# Side-chain replacements in a minibinder against a Nocardiopsis I36 peptidase inhibitor

The target was a Nocardiopsis protein of peptidase inhibitor family I36, or possibly one domain of it: MTVLKKGLISATTAGAMLFTGTAVAAPAQAATGWDRCPHGYACLFSQPDGQGTIGIFKYGSPDLRQQGLDDNVRSVWNRAGATLALFSGYNHIGLTTTFPAYDHPSNSTDTEAGSAKVAW

The starting binder had 66 residues: DNLNFNLDKSILKLSFKLFLADNPEDARKIYEKMRKKYSKIDIIRALMVSVKETEEDAIRMVAALA

Backbone model:
């Protein structure tokens, strides 16, 4: 039992018996929305509860349009070992919110974010 | 100023620039220049004011540049 592959919809393979399939049924979001955030990184999400589009940053972004997150950050998890800062403008202008190092995941429906910076 | 530490506009601007550095090597260059005029404690407090980060995170940031 070895290999999981795309297209095993039904499929397939890997380590699973297709007809006992319930064991395989949930891999589509096996990692929850939050679990997509690797340890050591800051993560921004376009929906609450770690859902939607994710931006994963070691140092940040001068322009969150590049990640599809401009004015659309709804949840945050700073797993980085340094402060994460959000800015309402681009190019780190207009500091609005900071999250401490190794923070817990949290929802934010009011964060207007155009750029982000994680301390080096 | 109002505190035991010497916080003027120059250290606040430099501490914000320090936070915004692209990488640790650039940050260290800024830090070394700041240390010619400011103490570690002044820089920590300046970061807390300019970046609004916690004291713990400001201390960690400065310690990483040692």
């Amino acid at each position: 039992m070895t290999v999981l592959k795309k297209g095993l919809i039904s499929a397939t393979t890997a380590g699973a018996m297709l007809f006992t399939g319930t064991a395989v049924a949930a891999p589509a979001q096996a990692a929850t929305g939050w679990d997509r955030c690797p340890h050591g990184y800051a993560c921004l999400f376009s929906q609450p509860d770690g859902q939607g589009t994710i931006g994963i940053f070691k140092y940040g972004s001068p322009d969150l349009r590049q990640q599809g997150l401009d004015d659309n950050v709804r949840s945050v998890w700073n797993r980085a070992g340094a402060t994460l800062a959000l800015f309402s403008g681009y190019n780190h202008i207009g500091l609005t919110t900071t999250f401490p190092a190794y923070d817990h995941p949290s929802n934010s429906t009011d964060t207007e974010a155009g750029s982000a910076k994680v301390a080096w | 100023d109002n505190l035991n530490f010497n916080l003027d506009k120059s250290i606040l601007k430099l501490s914000f620039k320090l936070f915004l550095a692209d990488n640790p090597e650039d940050a260290r260059k800024i830090y070394e220049k700041m240390r010619k005029k400011y103490s570690k404690i002044d820089i920590i407090r300046a970061l807390m004011v300019s970046v609004k980060e916690t004291e713990e995170d400001a201390i960690r940031m400065v310690a990483a540049l040692a």

The site combined the target's strand residues A85, F87, T96, T98 and K117 with loop residues including T83, H92, L95, P100, A101, A119 and W120. Binder helices 1, 2 and 4 gathered around W120, while helix 1 also lay against A85 and K117. Helix 4 and the loop before it covered the T83 side.

All structures here were predicted, and every effect on binding was computed from them rather than measured. Each variant was built on the best design so far, the incumbent, and compared with it.

## Around target W120

P24F replaced a helix 2 proline that rested against target W120. Predicted binding was far weaker, and the binder could not be placed with confidence. A rigid aromatic ring may have been too bulky beside the tryptophan.

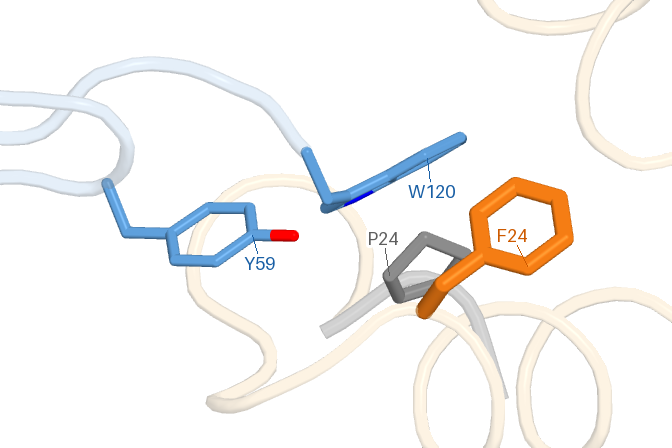
P24F laid onto the earlier pose near target Y59 and W120, with the old side chain gray, the new one orange and target residues blue. These views use one predicted model apiece and draw its polar contacts as dashes; a bond that most other predictions lack is treated as absent in the text.

L18M/L65V changed leucines in helices 1 and 4 that both touched target W120, with L18 also hydrogen bonding to it through the backbone. The pair was predicted to be beneficial and became the incumbent. Both new residues kept those contacts, and binder F19 gained a backbone hydrogen bond to W120. A flexible methionine and a shorter valine perhaps let the tryptophan settle better, though neither could be credited alone.

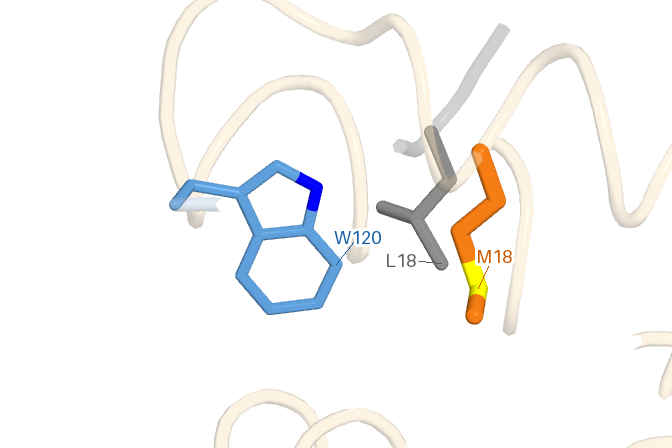
L18M beside target W120.

A21W altered the loop after helix 1, where the alanine's backbone hydrogen bonded to target K117. By the model, this variant was much less likely to bind. No reliable pose emerged, suggesting that the loop had little room for an indole.

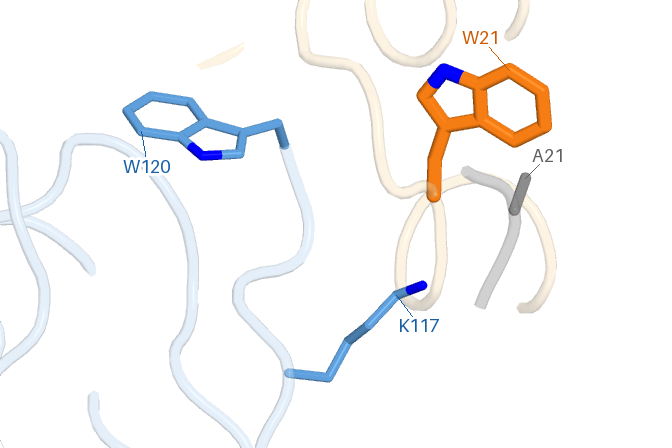
A21W with target K117 and W120.

In helix 4, A64K replaced an alanine that only grazed target W120. It was predicted to stabilize the complex and was carried forward. The lysine lay against W120 and hydrogen bonded to its backbone, although binder M18 stopped packing there. Lysine's reach probably mattered, with its methylenes offering a surface to the tryptophan and its amine a hydrogen bond donor.

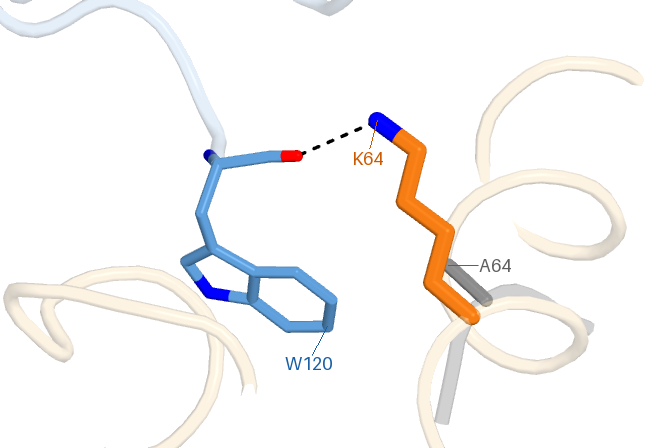
A64K beside target W120.

## Helices 3 and 4 and their neighbors

M61F exchanged a helix 4 methionine that contacted target A119 and W120. The replacement was predicted to be strongly deleterious. The model found no convincing complex, perhaps because a phenyl ring could not bend into the space that methionine had filled.

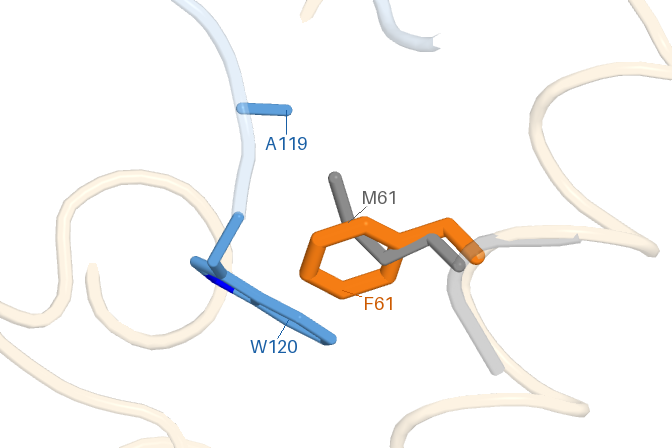
M61F overlaid on the earlier pose, with target A119 and W120.

V51L lengthened a helix 3 side chain that lay at the very edge of target L95 and T98. Predicted binding fell sharply. The leucine made no more contact than the valine, while binder F19 and E53 lost their packing against target T83 and binder D57 picked up target P100. The cost may have come from a shift in seating, since the local contacts did not explain it.

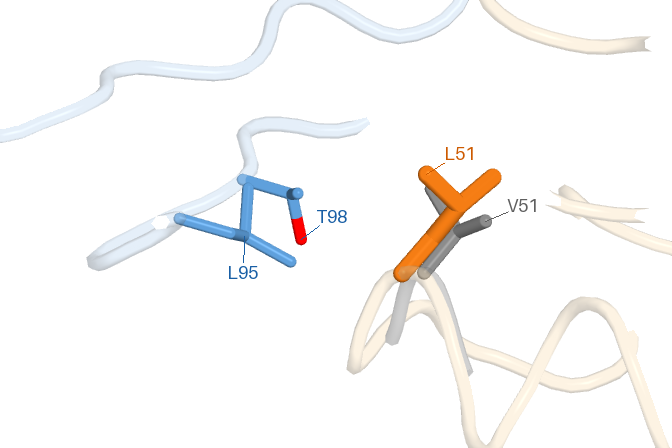
V51L near target L95 and T98.

M61W put tryptophan in place of the methionine lying against target A119 and W120. It was predicted to destabilize the complex severely. As with phenylalanine, the pose was uncertain, consistent with a position that had no room for an aromatic ring.

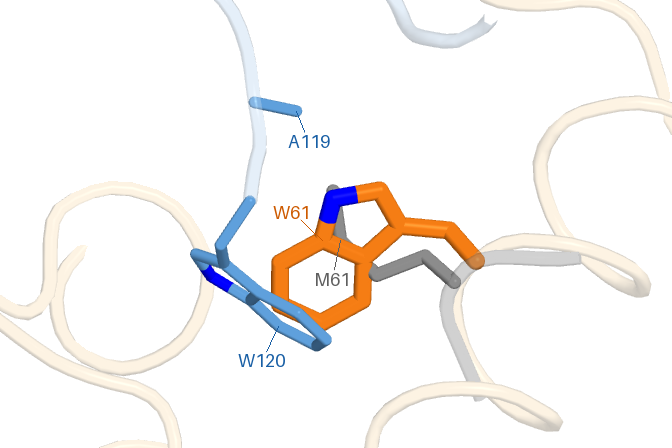
M61W superimposed on the earlier pose, with target A119 and W120.

L20N/K64R changed both the helix 1 leucine then touching target F87 and K117 and the lysine that engaged target W120. This variant was far less likely to bind, by the model, and had no dependable pose. Asparagine may have removed useful nonpolar surface, or arginine's broad guanidinium may have fitted poorly; the two effects could not be separated.

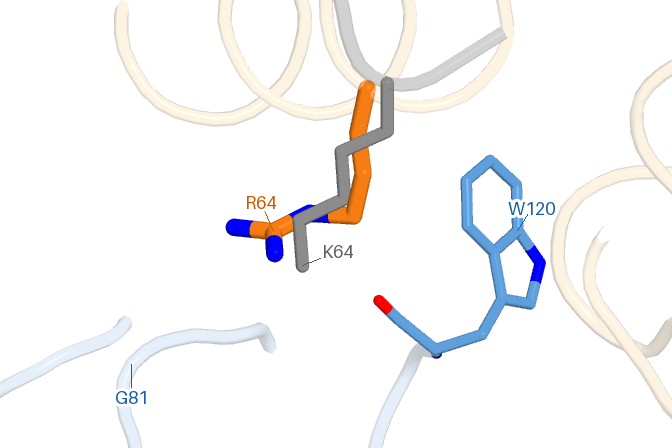
K64R laid onto the earlier pose, with target G81 and W120.

## The binder's loops and helix 1

E53M replaced a glutamate in the loop before helix 4 that both touched target T83 and hydrogen bonded to it. Predicted binding was stronger, making this the new incumbent. Methionine kept the packing without the hydrogen bond. Elsewhere, binder D57 gained contact with target P100, and binder F19 lost its backbone bond to W120. A nonpolar side chain could plausibly cover the threonine without the cost of stripping water from a carboxylate.

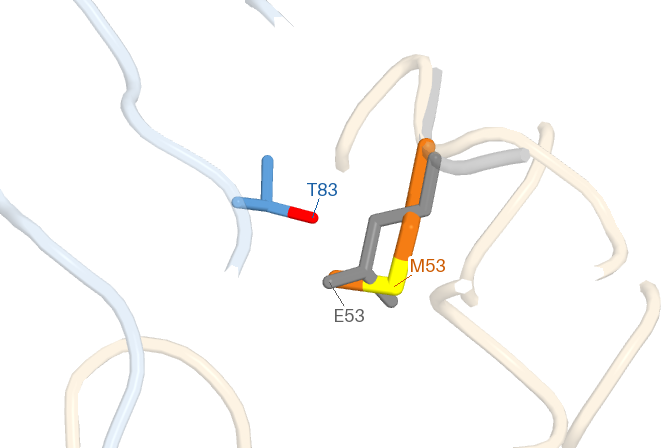
E53M beside target T83.

A21I introduced a branched side chain at the loop alanine whose backbone bonded to target K117. The prediction was strongly deleterious. Isoleucine made no consistent target contact, and target W120 lost its hydrogen bond with binder M18 and its packing with P24 and A27. Binder F19 reached target F87, while K117 took a backbone bond from binder L20 and a salt bridge from D22. The extra bulk seemed to have shifted the binder away from the tryptophan, a loss the new contacts did not repay.

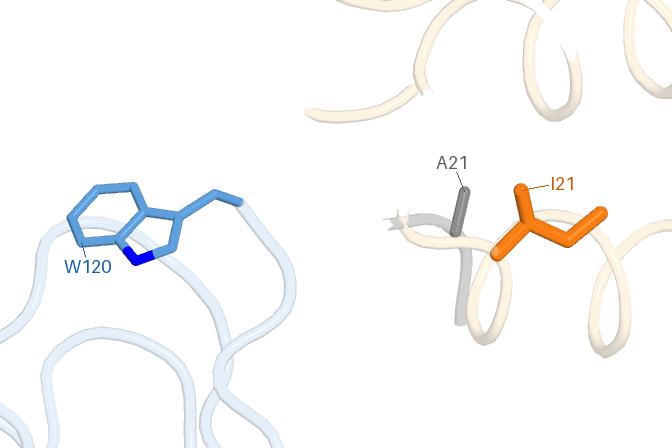
A21I with target W120.

F19W enlarged the helix 1 phenylalanine seated on target A85, K117 and A119. Binding was predicted to be much weaker, with no trustworthy placement of the binder. The surface formed by the alanines and the lysine probably accommodated a phenyl ring but not the wider indole.

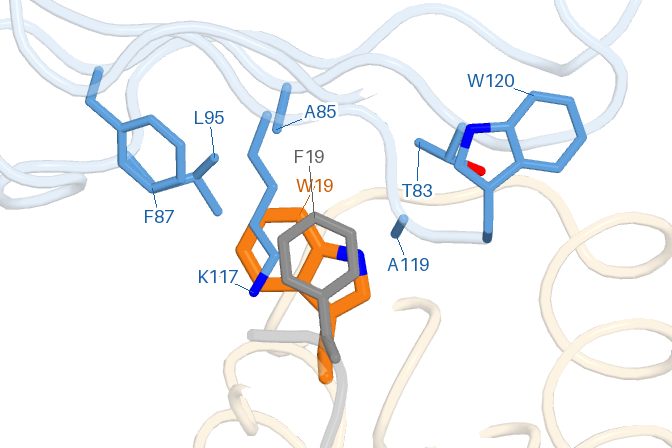
F19W among target T83, A85, F87, L95, K117, A119 and W120.

## Between target K117 and W120

P24K/M61L replaced the helix 2 proline and helix 4 methionine, both in contact with target W120. Together they were predicted to be neutral, so the incumbent stayed. Lysine and leucine each still packed against the tryptophan. Given the earlier aromatic replacements, both positions seemed to accept aliphatic chains more readily than aromatic rings, although opposing effects could have cancelled in this pair.

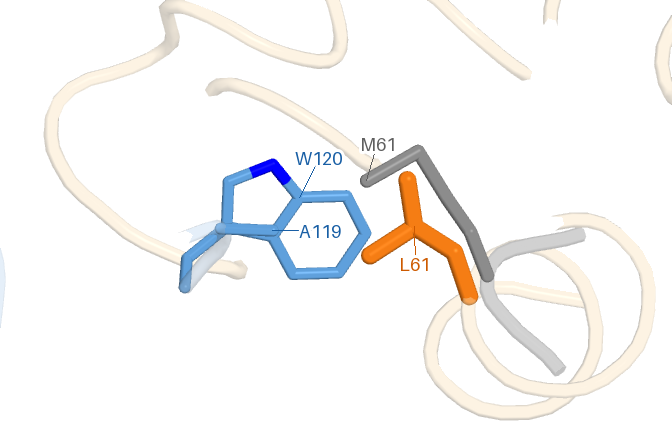
M61L with target A119 and W120.

With A21L, leucine took the place of the alanine that was backbone bonded to target K117. The model made binding far less likely. Leucine only brushed K117, and target W120 lost the M18 hydrogen bond and the P24 contact. Binder F19 and L20 met target F87, and L20 traded its packing on K117 for a backbone bond. Tryptophan, isoleucine and leucine differ in shape, so size was the likeliest shared problem.

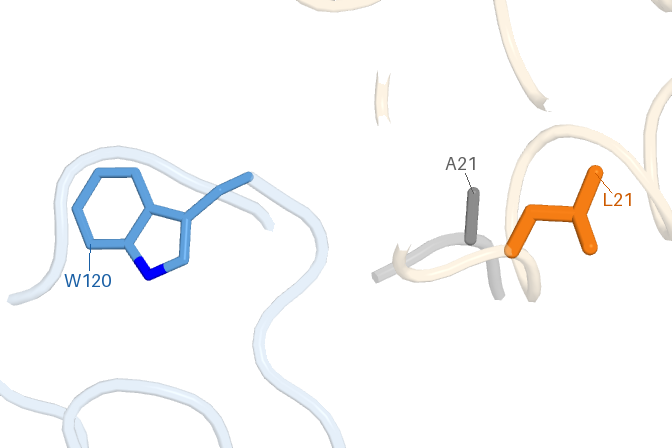
A21L with target W120.

M18Q/F19M changed adjacent helix 1 residues: the methionine whose backbone bonded to target W120 and the phenylalanine on target A85, K117 and A119. The combination was predicted to be highly destabilizing and left the pose unresolved. Loss of the flat ring was a plausible cause, but the more polar glutamine could also have contributed.

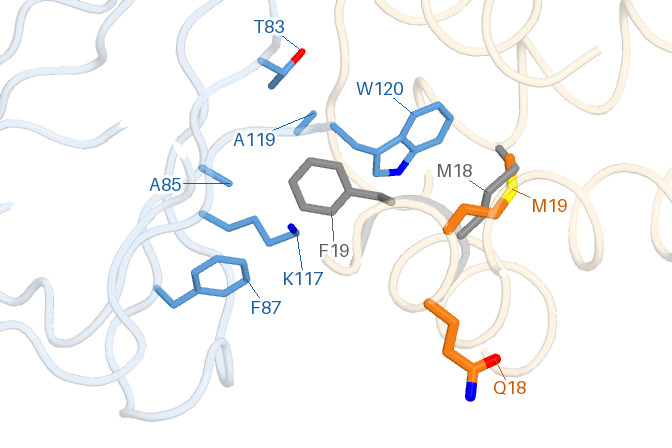
M18Q/F19M overlaid on the earlier pose, with target T83, A85, F87, K117, A119 and W120.

A27I enlarged a helix 2 alanine that sat against target W120. Predicted binding weakened greatly. Isoleucine held no stable contact with the target, the backbone bonds from binder M18 to W120 and A21 to K117 disappeared, and L20 came off K117. Binder F19 and L20 now touched target F87, and binder D22 formed a salt bridge with K117. As at position 21, a methyl group had apparently allowed a close approach that a larger side chain prevented.

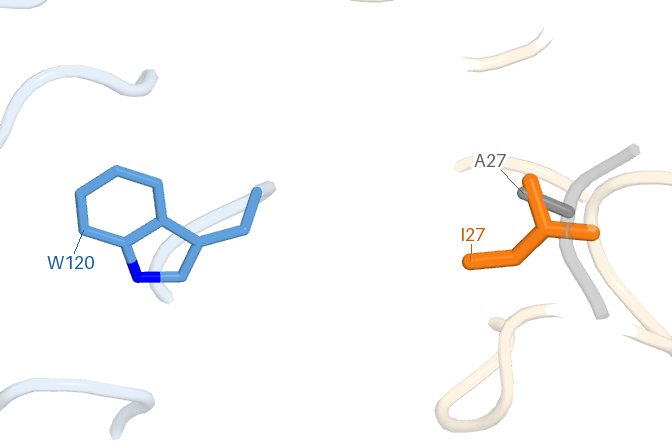
A27I beside target W120.

## The patch at target T83 and A101

D57P replaced a helix 4 aspartate that hydrogen bonded to target T83 and the backbone of A101, and also touched P100 and A101. It was predicted to be severely deleterious. Proline retained only the P100 contact, and binder K52 lost its bond to the backbone of target T96, although F19 regained its backbone bond to W120. Losing the carboxylate's hydrogen bonds was the likely cost, and proline may also have strained the helix.

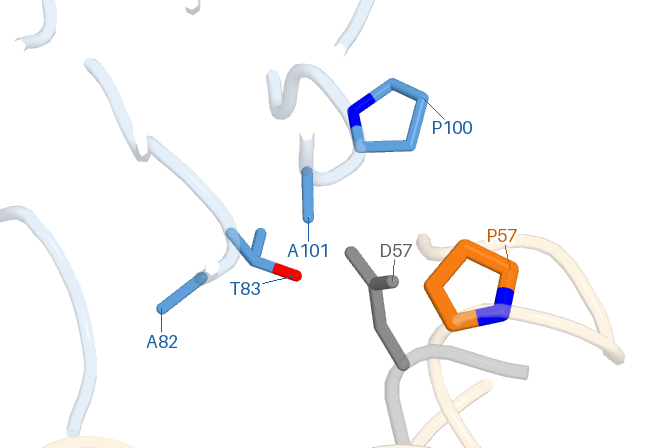
D57P with target A82, T83, P100 and A101.

## The interface as a whole

The best design carried L18M/E53M/A64K/L65V, with a confidently modelled interface and much stronger predicted binding than the start: DNLNFNLDKSILKLSFKMFLADNPEDARKIYEKMRKKYSKIDIIRALMVSVKMTEEDAIRMVAKVA

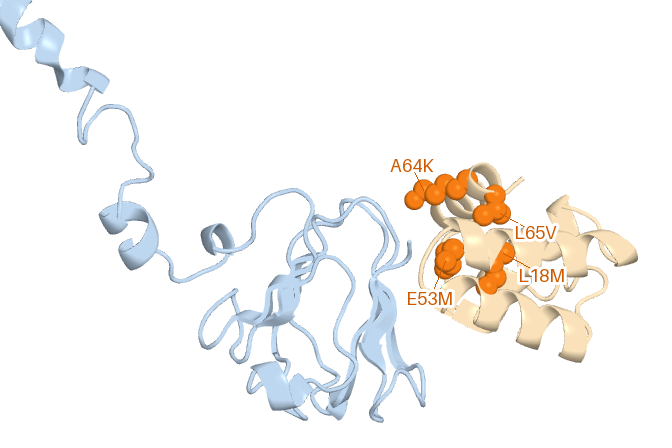
The whole final complex, with the target pale blue, the binder pale orange and side chains that differ from the start as orange spheres.

The predictions favored a close, largely aliphatic enclosure of target W120 by binder P24, A27, M61, K64 and V65, with hydrogen bonds from K64 and the M18 backbone. Beside it, they favored phenylalanine at binder position 19 over target A85, K117 and A119, and alanine at 21 with its backbone bonded to K117. Leucine probably suited position 20, though it was only changed as part of a pair.

On the target's T83 side, the preference was for nonpolar methionine at binder position 53 and a hydrogen-bonding aspartate at 57, while binder K52 engaged target L95, T96 and T98. The replacements to avoid, by the model, were aromatic rings at 24 or 61, bulky side chains at 21 or 27, tryptophan at 19, leucine at 51 and proline at 57.